# Substitutions in a nanobody designed against uroporphyrin-III C-methyltransferase

A helical aspartate, set beside a patch of nonpolar side chains, marked the modelled binding site on bacterial uroporphyrin-III C-methyltransferase. All structures and outcomes were computed, with binding judged by a prediction model's score for the interface rather than by experiment.

Target sequence: MSDIRIKRIYEPASDDDGTRVLVDRLWPRGMRKEDAKLSLWMKEIAPSNELRKQFSHMPSRFADFTGHYHQELSANPDAVARMKELMAKGRVTLLYAAHDTEHNHALVLADYLHSH

Starting nanobody sequence: EVQLVESGGGLVQPGGSLRLSCAASGRISIISTMAWYRQAPGKGRELVAGITAGGSTNYADSVKGRFTISRDNAKNTLYLQMNSLRPEDTAVYYCAAKVLMPIPGSGEIKIYYDYWGQGTLVTVSS

A model of the two together, with the target as the first chain:
């Protein structure tokens, strides 16, 4: 439960990643399926399209995005439960495509899973 | 580095109201939780109220029904509306935040850091 990591999908896969779960709604640009080494693509846990558009990857909007994504996650218990089942088996690495490593939805998801 | 700056303290008569604000600035990834603490003269620091990024709140029993905590995530600002103030509410009020940051050089590992403001004095007196 406490061993959750985040990583850009474009970084090399490692044996230490454990279960590799893509949490983007859209397939990452320029990523071949065979190169991703995914365990699972859980797009249903990603932010809604509406919220993603409102955020538009703008750092100035990230704090507001964080609150809204928390609310979406609280309303999506099935996806959260699936993720928690994976976490019970060992390390989970959340994969994302966004360039900003400090302002992305995978980091918000990790915070949510740690505190709920 | 994250900085927290409180404002809104002052002198008020019993039964009055004040609204405290706390602005967070700096290099911020996620502010997970924010809270108000207070420390009266000669006493320890105690939790007054807390709030999560998603808006869930908790209150000390001594302030329930009189104080309301809120946060504006877009502005990274925390508020405390204090109503029906009493002399025993006199204290220095501190803003606190728990911030999640990636470890430099790892990116995969995240650590929560605790930040504190400098405090704002609230005096409830005739």
């Amino acid at each position: 439960m406490s061993d959750i990591r985040i990583k850009r999908i474009y970084e090399p896969a490692s044996d230490d990643d454990g279960t590799r779960v893509l949490v983007d709604r859209l397939w990452p640009r320029g990523m071949r399926k065979e190169d991703a080494k995914l365990s699972l693509w859980m797009k249903e846990i990603a932010p809604s399209n509406e919220l993603r558009k409102q955020f538009s990857h703008m750092p100035s909007r990230f704090a507001d995005f964080t609150g809204h994504y928390h609310q979406e996650l609280s309303a999506n218990p099935d996806a959260v439960a699936r993720m928690k089942e994976l976490m019970a088996k060992g390390r989970v690495t959340l994969l994302y495509a966004a360039h900003d490593t400090e302002h992305n939805h995978a980091l918000v998801l990790a915070d949510y899973l740690h505190s709920h | 580095e994250v900085q927290l700056v409180e404002s809104g303290g002052g002198l008020v008569q019993p039964g009055g109201s004040l609204r405290l604000s706390c602005a967070a600035s700096g290099r911020i990834s996620i502010i997970s939780t924010m809270a108000w603490y207070r420390q009266a003269p000669g006493k320890g620091r105690e939790l007054v109220a807390g709030i999560t990024a998603g808006g869930s709140t908790n209150y000390a029993d001594s302030v329930k029904g009189r104080f309301t905590i809120s946060r504006d995530n877009a502005k990274n600002t925390l508020y405390l509306q204090m109503n029906s103030l009493r002399p025993e509410d006199t204290a220095v009020y501190y803003c606190a935040a728990k911030v999640l940051m990636p470890i430099p050089g790892s990116g995969e590992i995240k650590i929560y850091y605790d930040y504190w403001g400098q405090g704002t004095l609230v005096t409830v007196s005739s």

Residues were numbered sequentially along each chain, not by an antibody scheme. The aspartate, target Asp111, initially formed hydrogen bonds with binder Ser32 in CDR1 and Tyr112 in CDR3, while binder Ile30 and Leu100 rested against it and target Leu107. Salt bridges joined binder Arg27 to target Glu102, and binder Glu108 to target Lys7. This design was the first lead, and each trial was built on and compared with the current lead.

## 1. Ile30→His/Ala53→Phe

Ile30→His/Ala53→Phe, in CDR1 and CDR2, was far inferior by the score. Ile30 had nestled among target Phe62, Leu107, Val108 and Asp111, and Ala53 had lain against target His70. The variant could not be placed reliably. A polar ring may have suited the largely nonpolar patch poorly, or phenylalanine may have been too bulky.

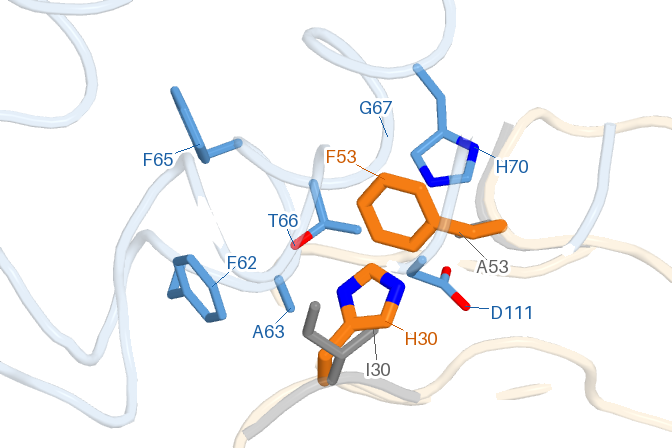
Ile30→His/Ala53→Phe overlaid on the earlier pose, with old side chains in gray, new ones in orange and target residues, including Phe62, His70 and Asp111, in blue. Dashes in these pictures mark polar contacts in a single prediction; the description keeps to bonds found in a majority of the models.

## 2. Leu100→Phe/Gly107→Val/Glu108→Tyr/Ile109→Tyr

Predicted affinity decreased with the CDR3 substitutions Leu100→Phe/Gly107→Val/Glu108→Tyr/Ile109→Tyr. Phe100 kept contact with target Leu107 but exchanged Asp111 for Ile6 and Ala110, while binder position 107 stayed peripheral. Tyr108 gained a hydrogen bond to target Asp17 at the expense of the Lys7 salt bridge. Tyr109 only grazed target Arg5, where isoleucine had packed. The losses may have outweighed the new contacts.

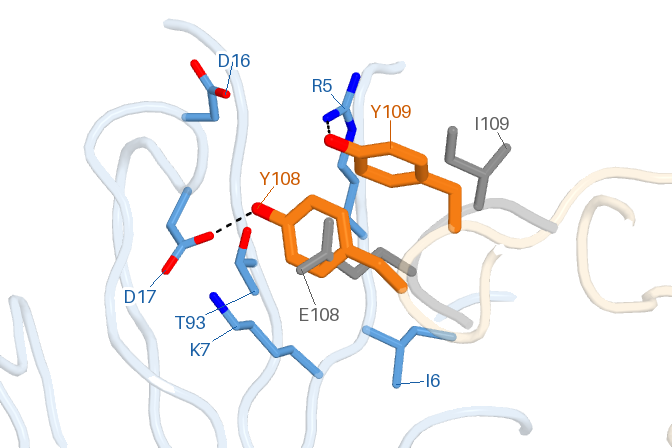
Glu108→Tyr/Ile109→Tyr beside target Arg5, Lys7 and Asp17.

## 3. Ser29→Lys/Gly54→Tyr/Pro102→Arg/Glu108→Val

Ser29→Lys/Gly54→Tyr/Pro102→Arg/Glu108→Val, spanning all three CDRs, was computed to be strongly unfavorable. Ser29 had hydrogen-bonded to the backbone of target Glu102, and Glu108 had supplied a salt bridge that valine cannot form. Binder Gly54 and Pro102 had been marginal to the interface. No dependable complex emerged, leaving the cause unresolved.

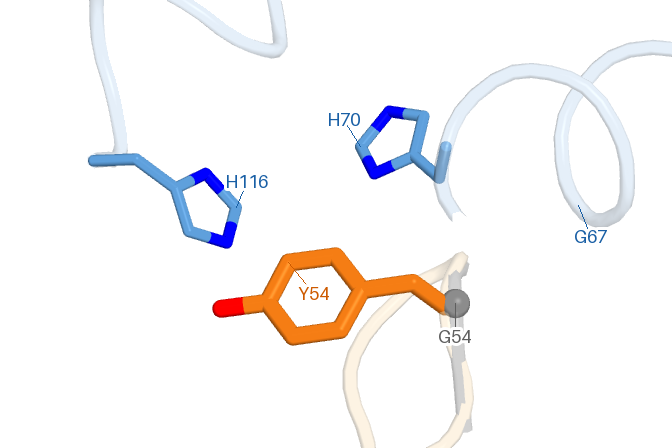
Gly54→Tyr overlaid on the earlier pose near target Gly67, His70 and His116.

## 4. Ala53→Ser/Met101→Arg/Glu108→Tyr/Lys110→Asn

The predicted effect of Ala53→Ser/Met101→Arg/Glu108→Tyr/Lys110→Asn was negative. In CDR3, Met101 had made no consistent contact, and Lys110 had only brushed target Ile4, Ile6 and Leu107. Removing the charge that paired with target Lys7 may have contributed, but the new binding geometry was too uncertain to tell.

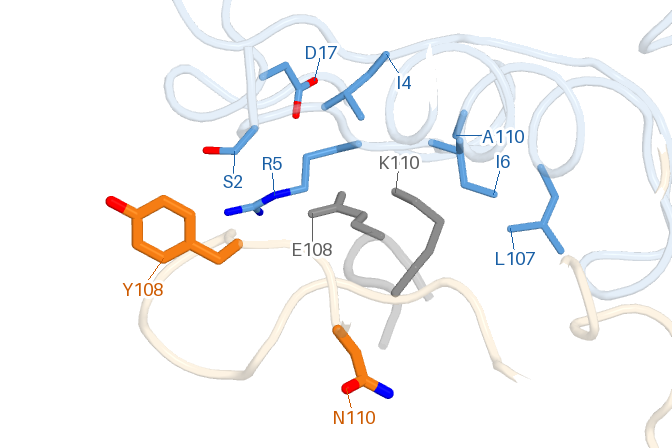
Glu108→Tyr/Lys110→Asn overlaid on the earlier pose near target Arg5, Ile6 and Leu107.

## 5. Glu108→Asp/Ile109→Glu

Predicted affinity decreased sharply with Glu108→Asp/Ile109→Glu. Both original CDR3 residues had lain against target Arg5, and the variant had no well-defined position. Although acids might seem suited to target Arg5 and Lys7, the shorter reach of aspartate or the loss of isoleucine's nonpolar surface could have mattered more than net charge.

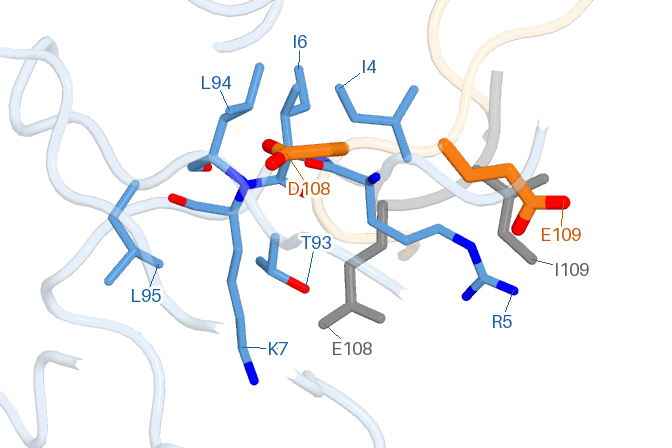
Glu108→Asp/Ile109→Glu overlaid on the earlier pose beside target Arg5, Ile6 and Lys7.

## 6. Leu100→Met/Gly107→Arg

Leu100→Met/Gly107→Arg was inferior by the score. Leu100 had contacted target Leu107 and Asp111, whereas Gly107 had scarcely reached target Ile6. The new contacts could not be established. Flexible methionine may have fitted the helix less well, or replacing glycine may have restricted the shape of CDR3.

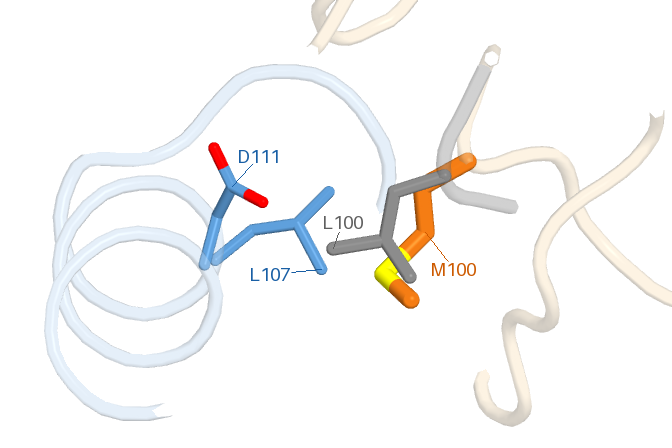
Leu100→Met overlaid on the earlier pose with target Leu107 and Asp111.

## 7. Ser29→Thr/Ala53→Ser/Glu108→Tyr/Lys110→Glu

Ser29→Thr/Ala53→Ser/Glu108→Tyr/Lys110→Glu had a large negative predicted effect. It altered the binder residues facing target Glu102, His70 and Lys7, and reversed a CDR3 charge at the fringe of the interface. Without a trustworthy model of the complex, no single substitution could be blamed.

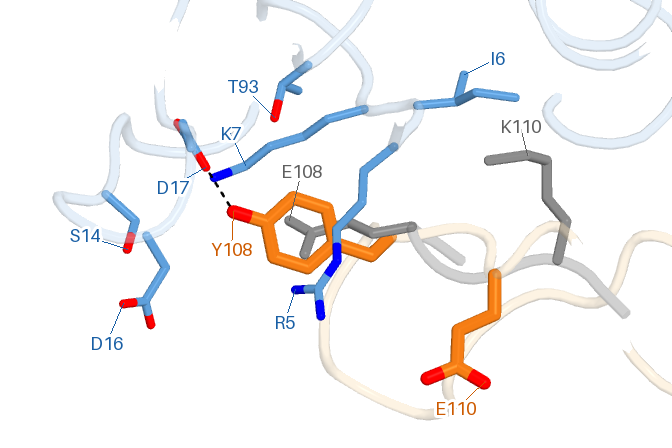
Glu108→Tyr/Lys110→Glu with target Arg5, Lys7 and Asp17.

## 8. Ser29→Asn/Ser32→Asn/Ala53→Thr/Leu100→Arg

Ser29→Asn/Ser32→Asn/Ala53→Thr/Leu100→Arg was computed to be highly unfavorable. The serines had hydrogen-bonded to the target's Glu102 backbone and Asp111, respectively, and Leu100 had covered target Leu107. The variant's placement was uncertain. Longer amides may have upset those bonds, and charged arginine was plausibly a poor partner for a nonpolar surface.

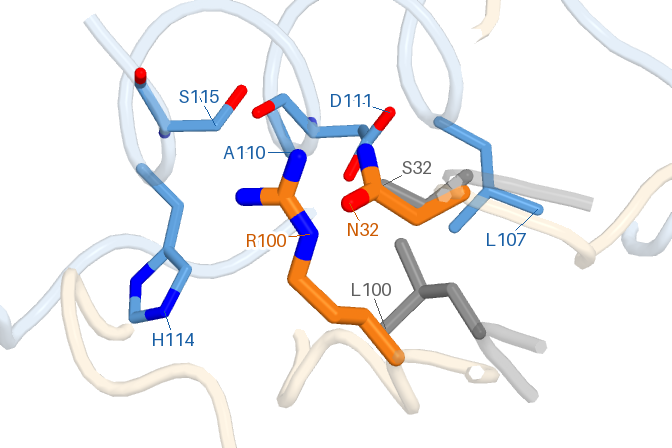
Ser32→Asn/Leu100→Arg overlaid on the earlier pose near target Leu107, Asp111 and Ser115.

## 9. Ala53→Arg/Pro102→Val

With Ala53→Arg/Pro102→Val, predicted affinity decreased greatly. Ala53 had sat against target His70, and Pro102 had lightly touched target Thr101. No reliable arrangement was found, so crowding by arginine in CDR2 and loss of proline's rigidity in CDR3 both remained conjectures.

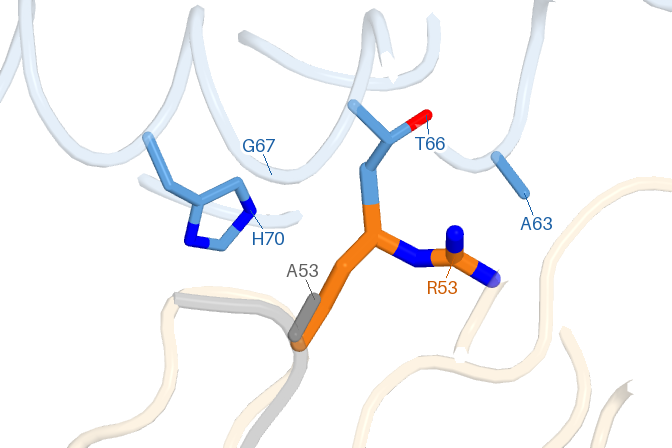
Ala53→Arg near target Ala63, Thr66, Gly67 and His70.

## 10. Ala53→Ser/Gly54→Ala/Glu108→Asn/Tyr112→Phe

Ala53→Ser/Gly54→Ala/Glu108→Asn/Tyr112→Phe was far superior by the score and became the current lead. The nanobody shifted on the target. Binder position 53 left target His70 to hydrogen-bond with Asp111, while binder Ala54 remained peripheral. Asn108 hydrogen-bonded to target Glu11 and met Thr101, giving up the Lys7 salt bridge but also a like-charge approach to Asp17. Phe112 lost tyrosine's bond to target Asp111 and settled against Ile4, Ala110 and His114.

Elsewhere, binder Ser29 and Ser32 gained hydrogen bonds to target Glu102 and Ser115, respectively, and binder Lys98 reached target His114. Binder Arg27 lost its salt bridge, and Ile30 left target Phe62 and Val108. The gain could only be assigned to the whole set, particularly as Ser53 had also appeared in two inferior variants.

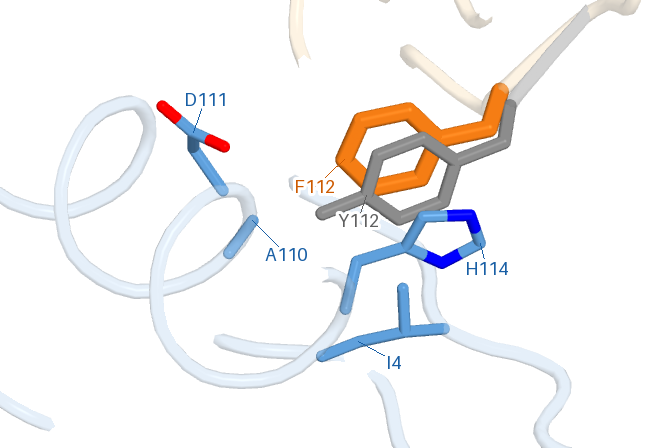
Tyr112→Phe with target Ile4, Ala110, Asp111 and His114, the old binder overlaid on the new pose.

## 11. Thr52→Ile/Phe112→Gln

The predicted effect of Thr52→Ile/Phe112→Gln was strongly negative. Thr52 in CDR2 had lacked a stable contact, whereas Phe112 had occupied the patch formed by target Ile4, Ala110 and His114. Exchanging that ring for a polar amide seemed the likelier cause, although the variant could not be positioned with confidence.

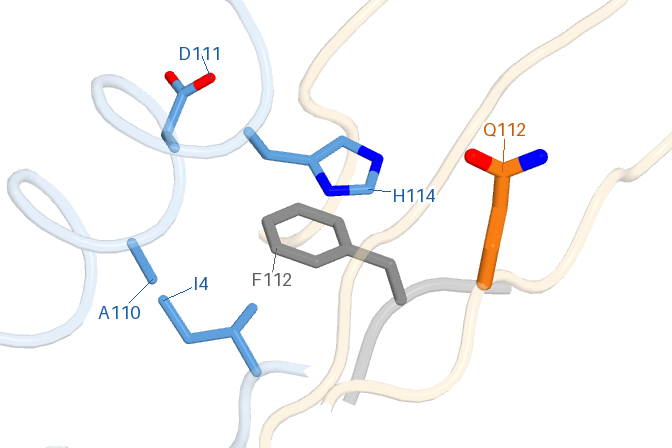
Phe112→Gln overlaid on the earlier pose among target Ile4, Ala110 and His114.

## 12. Ile103→Asp/Ile109→Thr/Lys110→Tyr/Ile111→Thr

Ile103→Asp/Ile109→Thr/Lys110→Tyr/Ile111→Thr, all in CDR3, was computed to be unfavorable. Since the shift, Lys110 had formed a backbone-to-backbone hydrogen bond with target Ile6, a bond to the Thr101 backbone and a salt bridge with Glu102. Tyr110 kept only the first of these, while packing against target Ile6, Thr101 and Leu107.

Thr109 lost contact with target Lys7, Thr111 traded target Arg5 for a bond to the Ile4 backbone, and binder Asp103 had no regular partner. Replacing three isoleucines may have removed useful nonpolar surface.

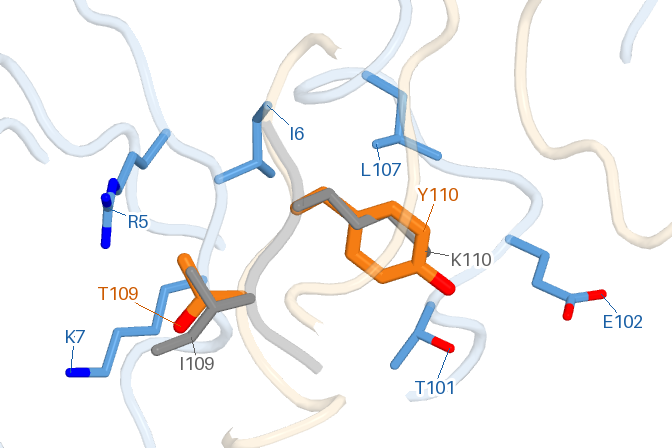
Ile109→Thr/Lys110→Tyr with target Arg5, Ile6, Glu102 and Leu107.

## 13. Leu100→Trp/Lys110→His

Leu100→Trp/Lys110→His was markedly inferior by the score. Leu100 had rested on target Ile6 and Leu107, and binder Lys110 had shared the Ile6 surface. No credible pose resulted. Tryptophan may have overfilled position 100, and the shorter, mostly neutral histidine was unlikely to reproduce lysine's salt bridge.

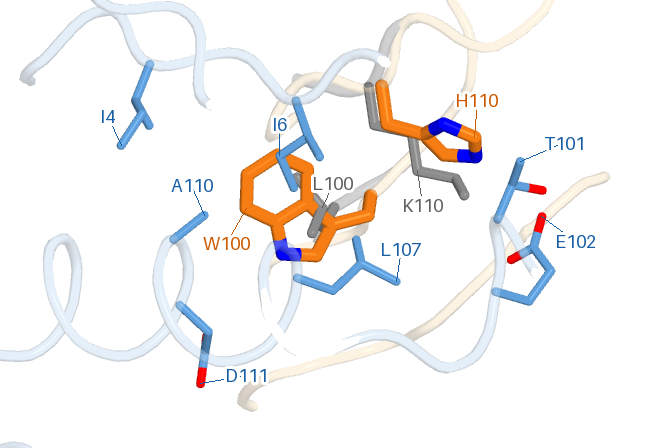
Leu100→Trp/Lys110→His near target Ile6, Glu102 and Leu107.

## 14. Ser29→Val/Lys110→Trp

Predicted affinity increased with Ser29→Val/Lys110→Trp, and both substitutions were carried into the current lead. Val29 replaced a hydrogen bond to target Glu102 with packing. Trp110 gave up lysine's polar side-chain contacts but kept the backbone bond to target Ile6, and spread across Ile6, Thr101, Glu102 and Leu107.

Binder Arg27 regained its salt bridge with target Glu102, and binder Thr52 met target Ser115, although Leu100 left target Ile6. Broad indole packing, with arginine taking over the charge pairing, could explain the gain, but neither substitution was tested alone.

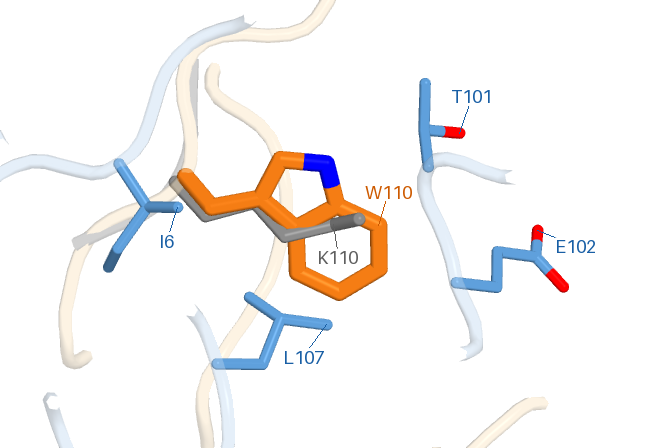
Lys110→Trp with target Ile6, Thr101, Glu102 and Leu107.

## 15. Thr52→Leu/Ile111→Tyr

Thr52→Leu/Ile111→Tyr was computed to be very unfavorable. Leu52 still touched target Ser115, and Tyr111 retained target Arg5 while adding Ile4 and a hydrogen bond to Asp3. Binder Ser32, however, lost its bond to target Ser115, perhaps disturbed by the larger leucine. The contacts did not account for so large a decline.

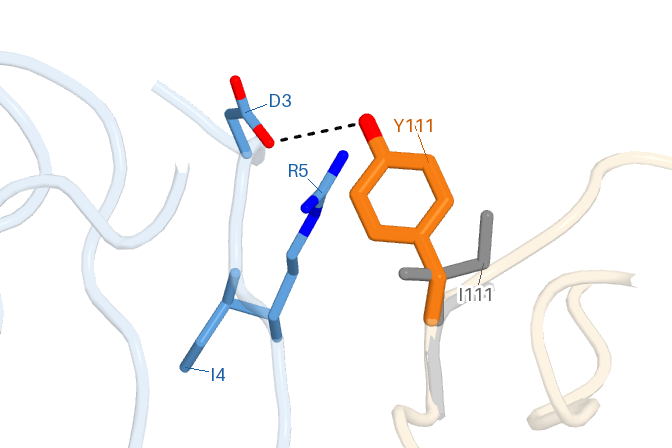
Ile111→Tyr beside target Asp3, Ile4 and Arg5.

## 16. Val29→Trp/Ser53→Tyr/Ala54→Tyr/Lys98→Met

Val29→Trp/Ser53→Tyr/Ala54→Tyr/Lys98→Met had a negative predicted effect. Trp29 and Met98 preserved the contacts with target Glu102 and His114, and Tyr54 reached target Thr66 and His70. Tyr53 lost serine's hydrogen bond to target Asp111, binder Ile30 also left that aspartate, and the salt bridge from binder Arg27 disappeared. The added bulk may have kept CDR1 and CDR2 from seating closely.

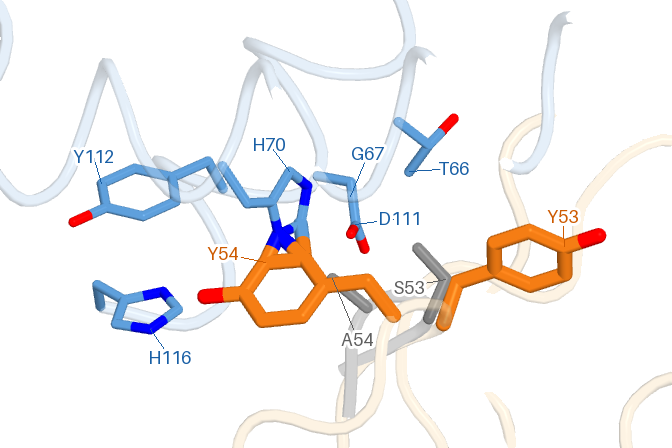
Ser53→Tyr/Ala54→Tyr near target Thr66, His70 and Asp111, the old binder overlaid on the new pose.

## 17. Val29→Asn/Ser53→Arg

Val29→Asn/Ser53→Arg was inferior by the score. Asn29 bonded to the backbone of target Glu102, where valine had packed. Arg53 barely reached target Asp111 despite its complementary charge, and serine's hydrogen bond was lost. This suggested that a short, well-placed hydroxyl suited the position better than a long cation.

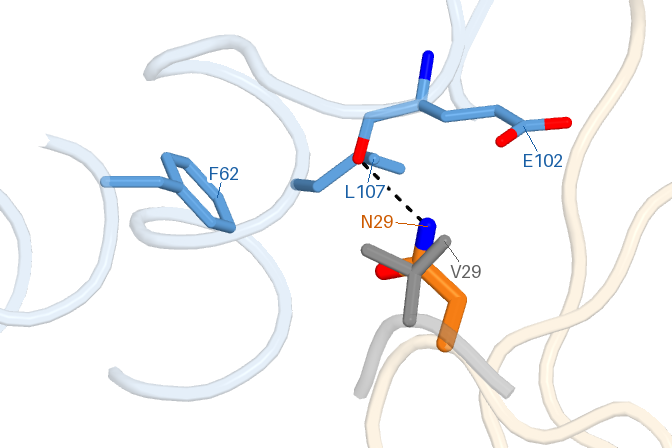
Val29→Asn with target Phe62, Glu102 and Leu107.

## 18. Asn58→Lys/Lys98→Arg/Ile111→Thr/Phe112→Gly

Predicted affinity decreased steeply with Asn58→Lys/Lys98→Arg/Ile111→Thr/Phe112→Gly. Position 58 in CDR2 stayed out of steady contact. Arg98 added a hydrogen bond to target His114, and Thr111 again exchanged target Arg5 for the Ile4 backbone. Gly112 all but vacated the patch of target Ile4, Ala110 and His114, while binder Val29 and Ser32 lost their links to target Glu102 and Ser115. New hydrogen bonds apparently could not offset these losses, of which the ring was plausibly the greatest.

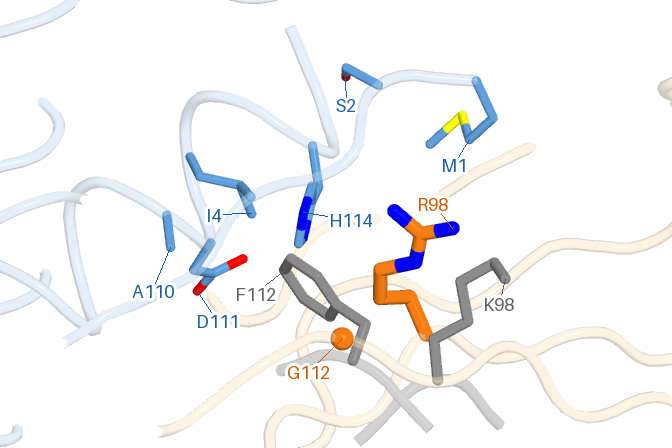
Lys98→Arg/Phe112→Gly with target Ile4, Ala110 and His114.

## Final design and preferences of the site

The best design came from trial 14 and carried Ser29→Val/Ala53→Ser/Gly54→Ala/Glu108→Asn/Lys110→Trp/Tyr112→Phe. It was far superior to the start by the score, and its interface was predicted with moderate confidence.

Final nanobody sequence: EVQLVESGGGLVQPGGSLRLSCAASGRIVIISTMAWYRQAPGKGRELVAGITSAGSTNYADSVKGRFTISRDNAKNTLYLQMNSLRPEDTAVYYCAAKVLMPIPGSGNIWIFYDYWGQGTLVTVSS

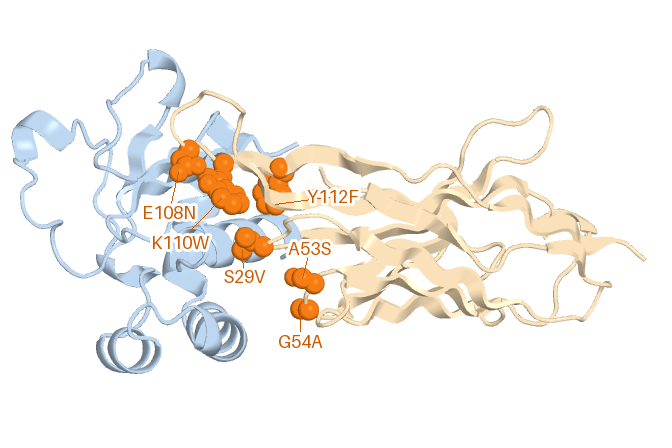
The final complex, with the target in pale blue, the binder in pale orange and side chains that differ from the start as orange spheres.

Because every trial combined substitutions, preferences at single positions remained inferences. Along the target helix, the predictions favored small hydroxyl side chains at binder positions 32 and 53 to hydrogen-bond with target Asp111, supported by medium-sized aliphatic residues at 30 and 100 against target Leu107. Target Glu102 was best served by a salt bridge from binder Arg27 and packing from Val29.

In CDR3, the predictions favored phenylalanine at 112 against target Ile4, Ala110 and His114, and tryptophan at 110 spanning target Ile6, Thr101, Glu102 and Leu107, with its backbone bonded to the target strand. Isoleucines at binder positions 109 and 111 lay along target Arg5, and a neutral amide at 108 met target Thr101.

The predictions disfavored combinations that put bulky residues at binder positions 52 or 53, replaced Ile30 or Leu100, made 109 or 111 more polar, or removed the ring at 112. Extra hydrogen bonds or complementary charges were generally not predicted to compensate for disrupting this close fit.